# Shaping a minibinder for a Nudix hydrolase domain

Our target is a Nudix hydrolase domain-containing protein from Bacillales, and the sequence we use may be just one domain of it.

Here is the target: MGMSDYYKDLREKIGNQLIFMPSVAGIIRNEQDFILFGRKHQEALWGLVAGAIELGESPAEAMTREAKEETGLDIVPERIIGVYGGKERRYTYSNGHQVEYLTIVFECRVISGELDRENDEFAELVFFPEDQLPPMALKYPEHIFIKANGERALF

And here is our starting design, an 81-residue minibinder: MRYYFEGVDVITVQEFEQDGHTRWLVIIRFTDSKGKRKGLALVSKKKPTEAALAKVAAFMKRNKDNKDERALLRVIARLLQ

Structure prediction before any mutation:
């Protein structure tokens, strides 16, 4: 995950202690309902557009900012698909930092912008049909990738 | 693995495991007549041969402006199997 000034300052004070990381992830759909995934440089596995919520941001603002920064696309988060956390969302980085992610997953619609297929964050960005998903770096329940017929968020 | 054919910019094939089965992620990158870079992705249950990928590239050369990506993927899937 990228580091903000907030995160760096926190680690200077607490070291490697386990922390909660509030974050967002987007199911970003194009006009054909394909889903955007990215593969980071030097990695074989793919992931959703995602990032930490910064101090002072709403989750929707964080989702919009992450999409613009990581992909060049302007998106609108249309609904919360679900909120996911717990011990299955824990990660220990190689530097010893321990994080438990609390992730708000949004369904998002592309409104404008041109996909920045090559950037510092991602080596590849591609829209995938929902039944042709790439191998994933992080586990998510399968139902988040199905276009929803319901309005209730899941957990 | 990367493959270069006339008519596309590159085709990449990445082997992976899904539910105990080997699968191949195939990504076709191409440029339309307006110069826009595009990509199509699908998962093949069969290891693509270079001959099959060449047929995919030839098909995409003739279809680089077709906006019906689901229809394109159906043909590509057939060519890979």
């Amino acid at each position: 995950m990228g580091m903000s000034d907030y995160y760096k300052d926190l680690r200077e004070k607490i070291g490697n202690q386990l922390i909660f990381m509030p974050s967002v992830a987007g199911i970003i759909r194009n006009e054909q309902d394909f889903i955007l995934f990215g593969r980071k440089h030097q990695e074989a596995l793919w992931g959703l557009v995602a990032g930490a919520i910064e101090l002072g941001e709403s989750p929707a603002e964080a989702m919009t900012r992450e999409a613009k920064e990581e992909t060049g696309l302007d998106i609108v988060p249309e609904r919360i698909i679900g909120v996911y956390g717990g011990k299955e969302r824990r990660y220990t980085y190689s530097n010893g930092h321990q994080v438990e992610y609390l992730t708000i997953v949004f369904e998002c619609r592309v409104i404008s912008g041109e996909l920045d297929r090559e950037n510092d964050e991602f080596a590849e960005l591609v829209f995938f049909p929902e039944d042709q998903l790439p191998p994933m770096a992080l586990k998510y329940p399968e139902h988040i990738f199905i276009k929803a017929n319901g309005e209730r968020a899941l957990f | 693995m990367r493959y270069y054919f006339e008519g596309v910019d590159v085709i990449t094939v990445q082997e992976f495991e899904q539910d105990g089965h080997t699968r191949w992620l195939v990504i076709i990158r191409f440029t339309d007549s307006k110069g826009k870079r595009k990509g199509l992705a699908l998962v093949s249950k069969k290891k693509p041969t270079e001959a099959a990928l060449a047929k995919v590239a030839a098909f995409m050369k003739r279809n680089k402006d077709n906006k019906d990506e689901r229809a394109l993927l159906r043909v590509i899937a057939r060519l890979l199997q």

The site on the target combines strands and loops. The strands present the hydrophobic side chains of F34, W46, V126 and F128, along with the acidic E124. The loops add Q32, R117, Q132 and the prolines P129, P134 and P135. The binder meets this surface with strands 2, 3 and 4, a loop and helix 2.

All the structures and binding effects we discuss are predicted by computation, and none is measured in an experiment. We compare each mutant with the reference, meaning the best design so far, and a mutation is carried forward only if its mutant becomes the new reference.

## 1. R70L

We begin on binder helix 2, where R70 hydrogen-bonds to the backbone of target Q32, rests against F34 and forms a salt bridge with E130. With leucine here, the binder is predicted to bind much more weakly. The model cannot place this mutant with confidence. Leucine could in principle still cover an aromatic ring, so the missing polar interactions are a likely cause.

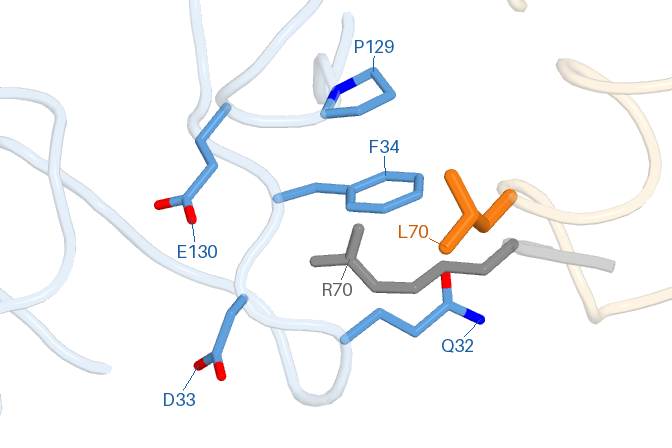
R70L is shown with the old side chain in gray, the new one in orange, and target Q32, D33, F34, P129 and E130 in blue. These views use one predicted model apiece and draw its polar contacts as dashes; some don't hold up in repeat predictions, and the text doesn't count them.

## 2. R70N

Now the same arginine, with its links to target Q32, F34 and E130, becomes asparagine. This mutation is computed to be strongly unfavorable, and no reliable binding geometry emerges. Polarity alone seems insufficient, since asparagine, like leucine, lacks arginine's reach and positive charge.

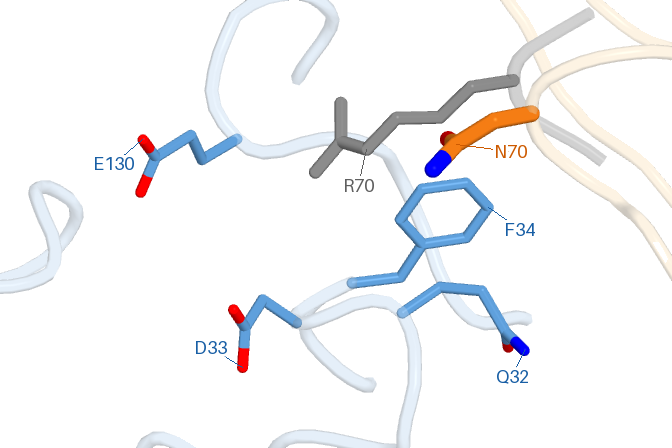
R70N appears beside target Q32, D33, F34 and E130.

## 3. L42E

On binder strand 4, L42 only grazes target Q132. Make it glutamate, and the design is far less likely to bind, by the model. Its placement becomes uncertain, which so light a contact hardly explains. Perhaps the leucine supports the binder's own fold.

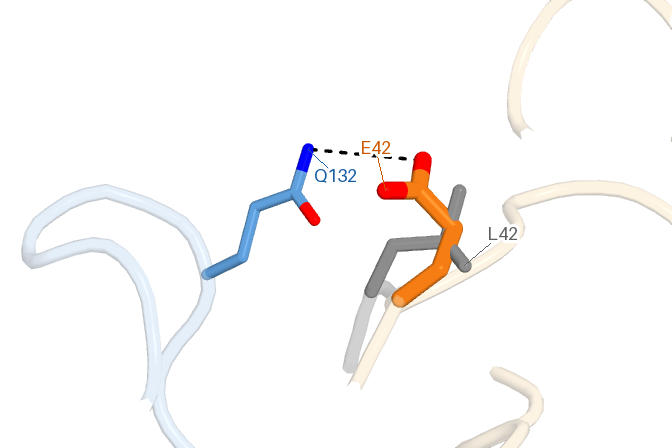
L42E is drawn with target Q132.

## 4. L73D

Back on helix 2, we put aspartate in place of L73, which nestles against target F34 and P129. The mutation is predicted to destabilize the complex severely. We have no trustworthy structure to inspect, but a carboxylate would probably shed water beside those nonpolar rings and gain little in return.

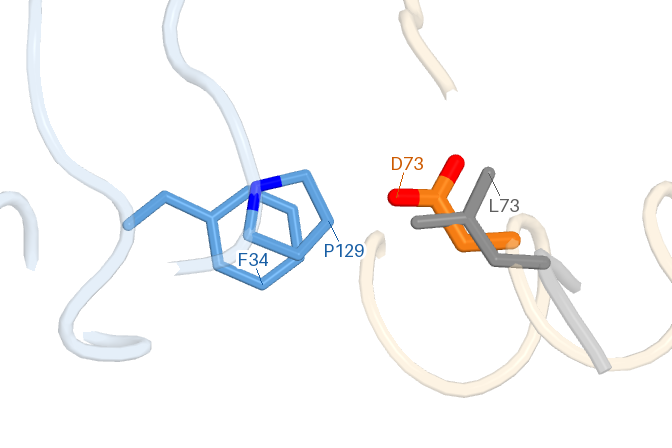
L73D is shown next to target F34 and P129.

## 5. A41V

The methyl group of A41, on binder strand 4, lies against target F128. Valine, a modest step up in size, is computed to be highly unfavorable. The model finds no convincing arrangement for the pair, suggesting that there is too little room here for a branched side chain.

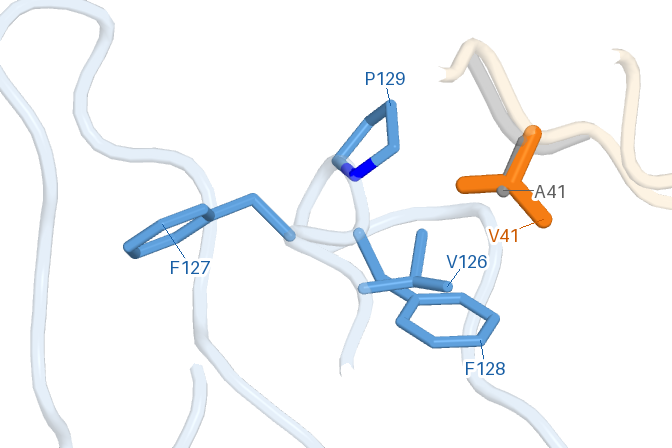
A41V faces target V126, F127, F128 and P129.

## 6. L25K

Moving to strand 3, we exchange L25, which contacts target W46 and F128, for lysine. The mutant is predicted to bind far more weakly, and its position on the target is unresolved. The likely problem is a charged amine where the aromatic rings favor a hydrocarbon partner.

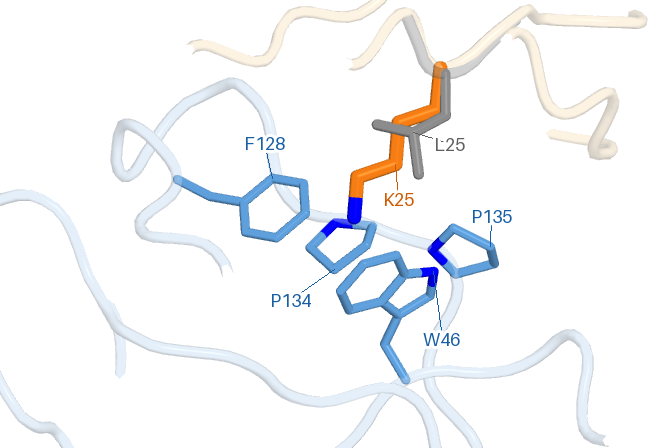
L25K is laid onto the earlier design's pose, with target W46, F128, P134 and P135.

## 7. I27K

Along the same strand, I27 sits against target W46 and V126. Lysine here is predicted to destabilize the complex greatly. Again we get no dependable geometry. Binder positions 25 and 27 appear to cover one continuous hydrophobic patch, where burying a charge would be costly.

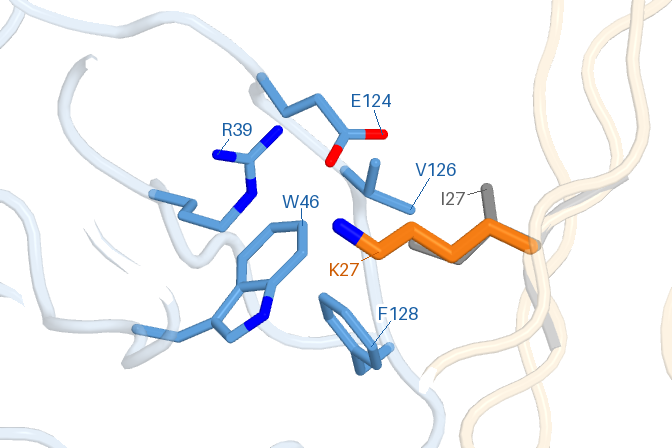
I27K is overlaid on the earlier design's pose, among target R39, W46, E124, V126 and F128.

## 8. E69N

On binder helix 2, E69 leans on target Q32 and F34. Changing it to asparagine is computed to be unfavorable. N69 keeps both contacts and even adds a hydrogen bond from its backbone to Q32, so the contacts do not explain the loss. Possibly the shorter side chain covers less surface.

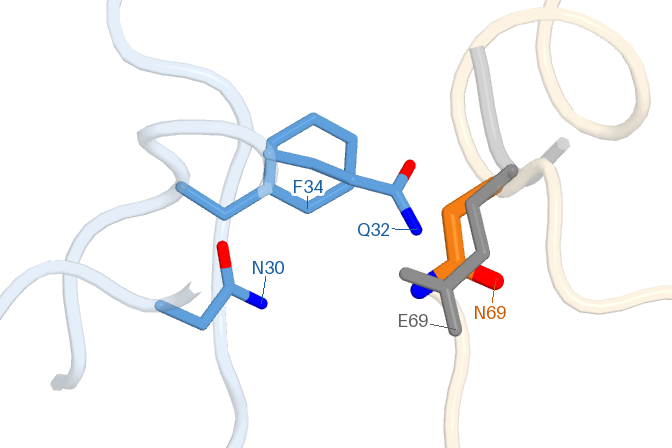
E69N is seen with target N30, Q32 and F34.

## 9. A41F

We return to A41, opposite target F128, and try phenylalanine. By the model, this mutant is much less likely to bind, and it has no well-defined place on the target. Aromatic rings can stack well when they have space, but together with valine, this result points to a tight gap.

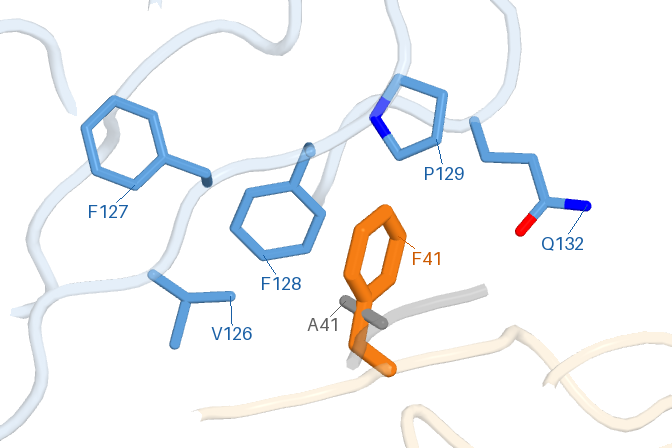
A41F is drawn against target V126, F127, F128, P129 and Q132.

## 10. E69L

What about leucine in place of E69, beside target Q32 and F34? Predicted binding is essentially unchanged, and the reference stays as it is. L69 touches the same residues as glutamate, which suggests that the negative charge is dispensable and that hydrophobicity alone adds little.

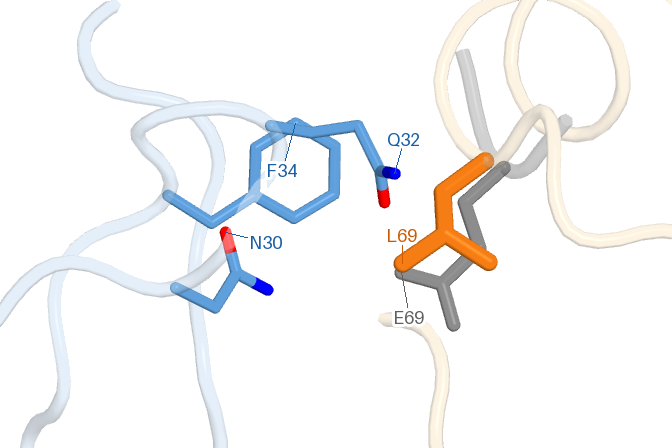
E69L sits alongside target N30, Q32 and F34.

## 11. L73A

Next we trim L73, the binder's contact with target F34 and P129, down to alanine. The mutant is predicted to bind more weakly. A73 makes no lasting contact with the target. The penalty is milder than with aspartate, plausibly because alanine only removes packing, whereas aspartate also introduces a charge.

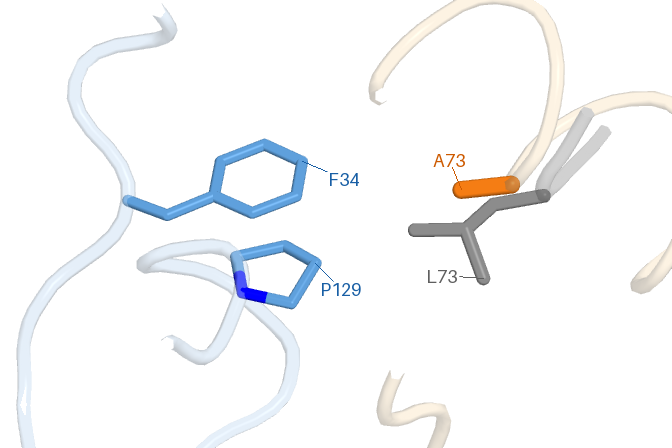
L73A appears with target F34 and P129.

## 12. Q14F

On binder strand 2, Q14 hydrogen-bonds to the backbone of target A44. Replacing it with phenylalanine is predicted to destabilize the complex. The ring settles against target R39 but cannot make the hydrogen bond, and the new contact apparently fails to repay that loss.

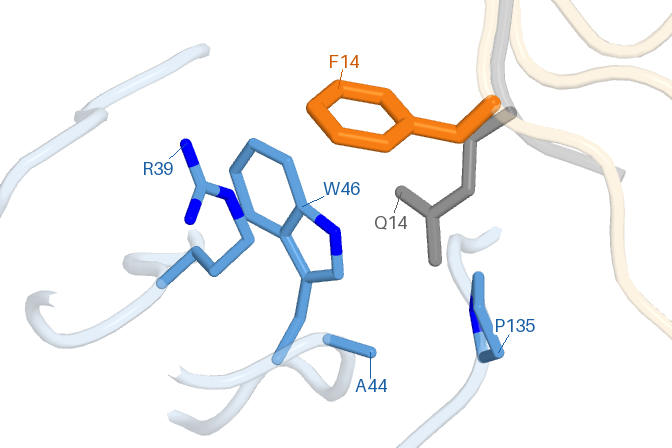
Q14F is shown among target R39, A44, W46 and P135.

## 13. A41E

This time A41, against target F128, becomes glutamate. The mutation is computed to be very unfavorable, leaving the binding mode in doubt. Burying a charge may contribute, but valine, phenylalanine and glutamate are all larger than alanine, so crowding is the simplest shared explanation.

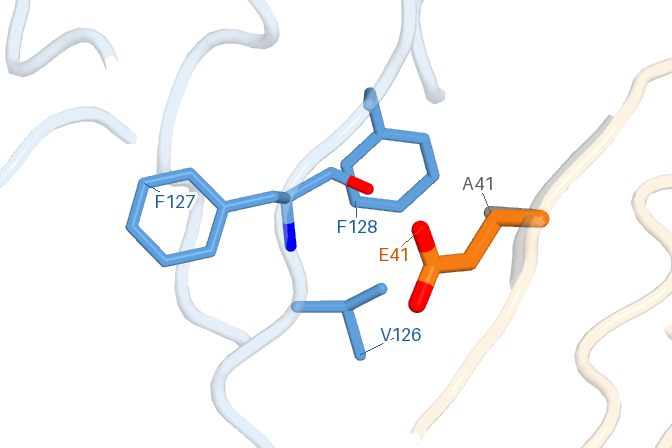
A41E is placed on the earlier design's pose, beside target V126, F127 and F128.

## 14. E69H

Now histidine takes the place of E69, next to target Q32 and F34. This mutant is predicted to bind more tightly, and it becomes the reference. H69 retains both contacts, and its backbone hydrogen-bonds to Q32. Asparagine makes that bond too, so the bond alone cannot account for the gain. The flat imidazole ring may fit against F34 better than the other side chains tried.

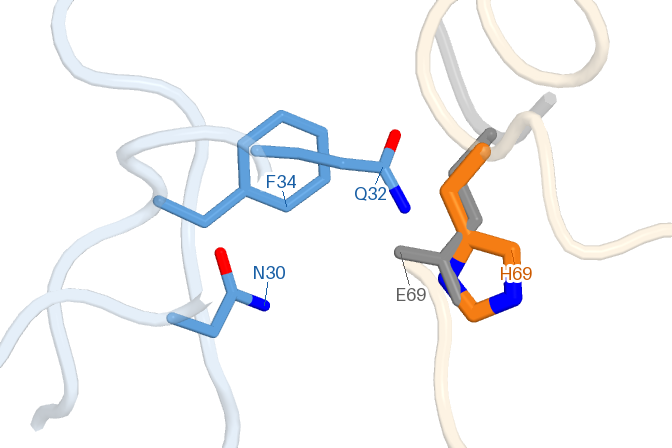
E69H is drawn with target N30, Q32 and F34.

## 15. K38H

With H69 in place, we turn to K38 on strand 4, which just brushes target R117, and substitute histidine. The design is more likely to bind, by the model, so the reference now carries E69H and K38H. H38 is also only in marginal contact with R117, leaving no obvious structural cause. Histidine is mostly neutral at physiological pH and may ease repulsion from the arginine.

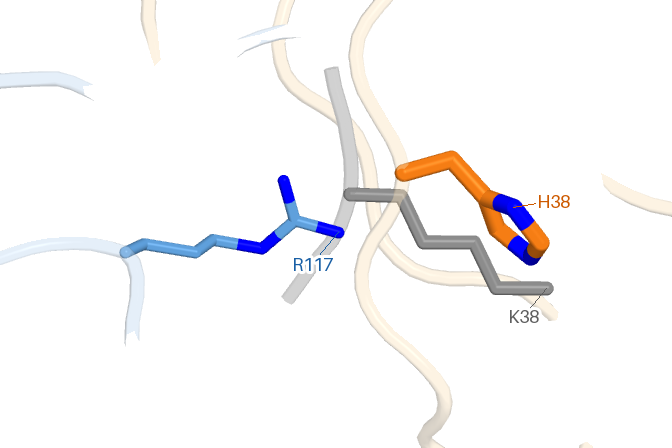
K38H is shown near target R117.

## 16. L42R

In this reference, binder L42 rests against target Q132. Arginine at this position is predicted to destabilize the complex substantially, and R42 scarcely reaches Q132. Charges of both signs have now fared poorly here, so leucine's hydrophobic character probably matters, perhaps by holding strand 4 in position.

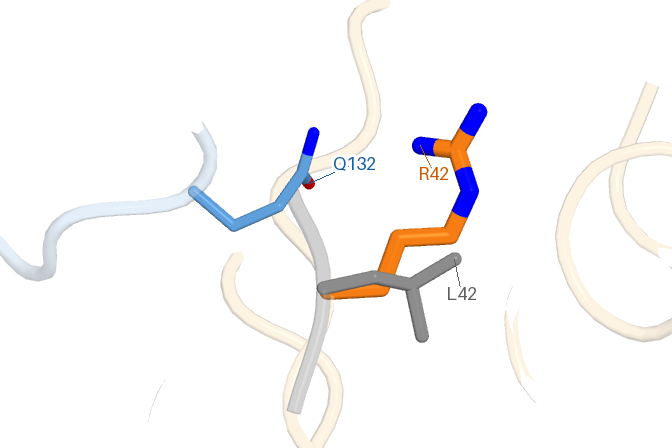
L42R appears next to target Q132.

## 17. S44A

Farther along strand 4, we replace S44, which has no persistent contact with the target, with alanine. The mutation is computed to be roughly neutral and is not kept. The new alanine also stays clear of the target. Elsewhere, a hydrogen bond between binder Q14 and target W46 disappears, apparently at little cost.

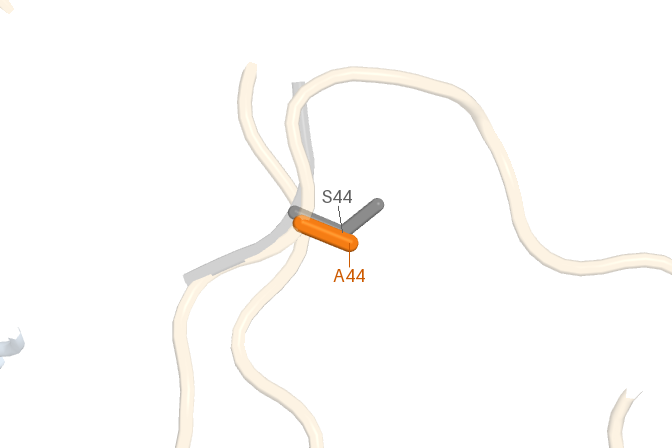
S44A is shown with no target residue close enough to draw.

## 18. R29Y

On binder strand 3, R29 forms a salt bridge with target E124 and lies near the positive charge of target R117. Tyrosine here is predicted to stabilize the complex, and R29Y joins E69H and K38H in the reference. Y29 hydrogen-bonds to E124 and lies against target V126. It likely helps by keeping a polar link while adding packing and removing repulsion, though we cannot separate those effects.

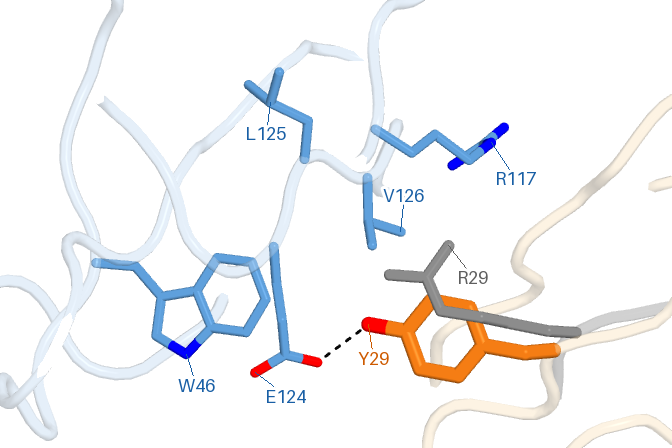
R29Y is seen among target W46, R117, E124, L125 and V126.

## 19. A58D

Over on binder helix 1, A58 does not consistently touch the target. Changing it to aspartate leaves predicted binding about the same, so we keep the reference. D58 makes no stable contact either, and presumably its charge is tolerated away from the interface.

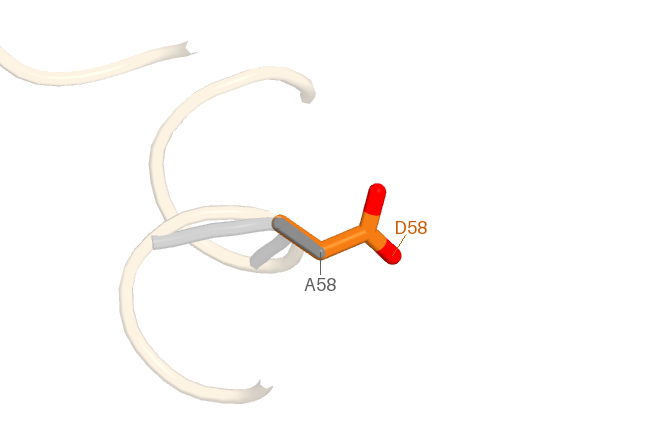
A58D is shown without target residues, as none lies near enough.

## What this target wants from a binder

The best design overall carries E69H, K38H and R29Y. It is predicted to bind far more tightly than the start, with a confidently modelled interface.

Here is its sequence: MRYYFEGVDVITVQEFEQDGHTRWLVIIYFTDSKGKRHGLALVSKKKPTEAALAKVAAFMKRNKDNKDHRALLRVIARLLQ

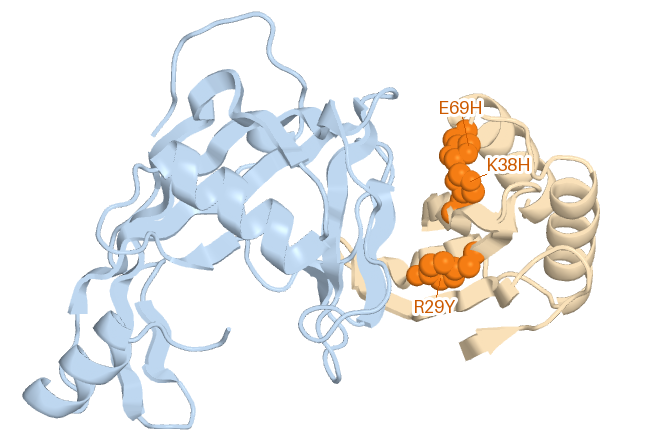
The whole final complex has the target in pale blue and the binder in pale orange, with the side chains changed by R29Y, K38H and E69H as orange spheres.

So what do we take away? The predictions favor a hydrophobic center, with binder L25 and I27 covering target W46, V126 and F128, and binder L73 reaching target F34 and P129. Position 41, opposite target F128, does best as a small alanine, and position 42 as leucine.

Around that center, they favor particular polar side chains. Binder Q14 hydrogen-bonds to the backbone of target A44. Binder R70 engages target Q32 and F34, although its starting salt bridge with E130 is absent from the final model. Histidine suits position 69 beside target F34, and tyrosine suits position 29 between target E124 and V126. The binder's backbone adds hydrogen bonds to target Q32, R117 and Q132.

By these predictions, we should avoid charges at binder positions 25, 27, 42 and 73, extra bulk at 41, shorter side chains at 70 and 73, and giving up the polar side chain at 14. Near target R117, the model prefers largely neutral rings at positions 29 and 38 to positive charges.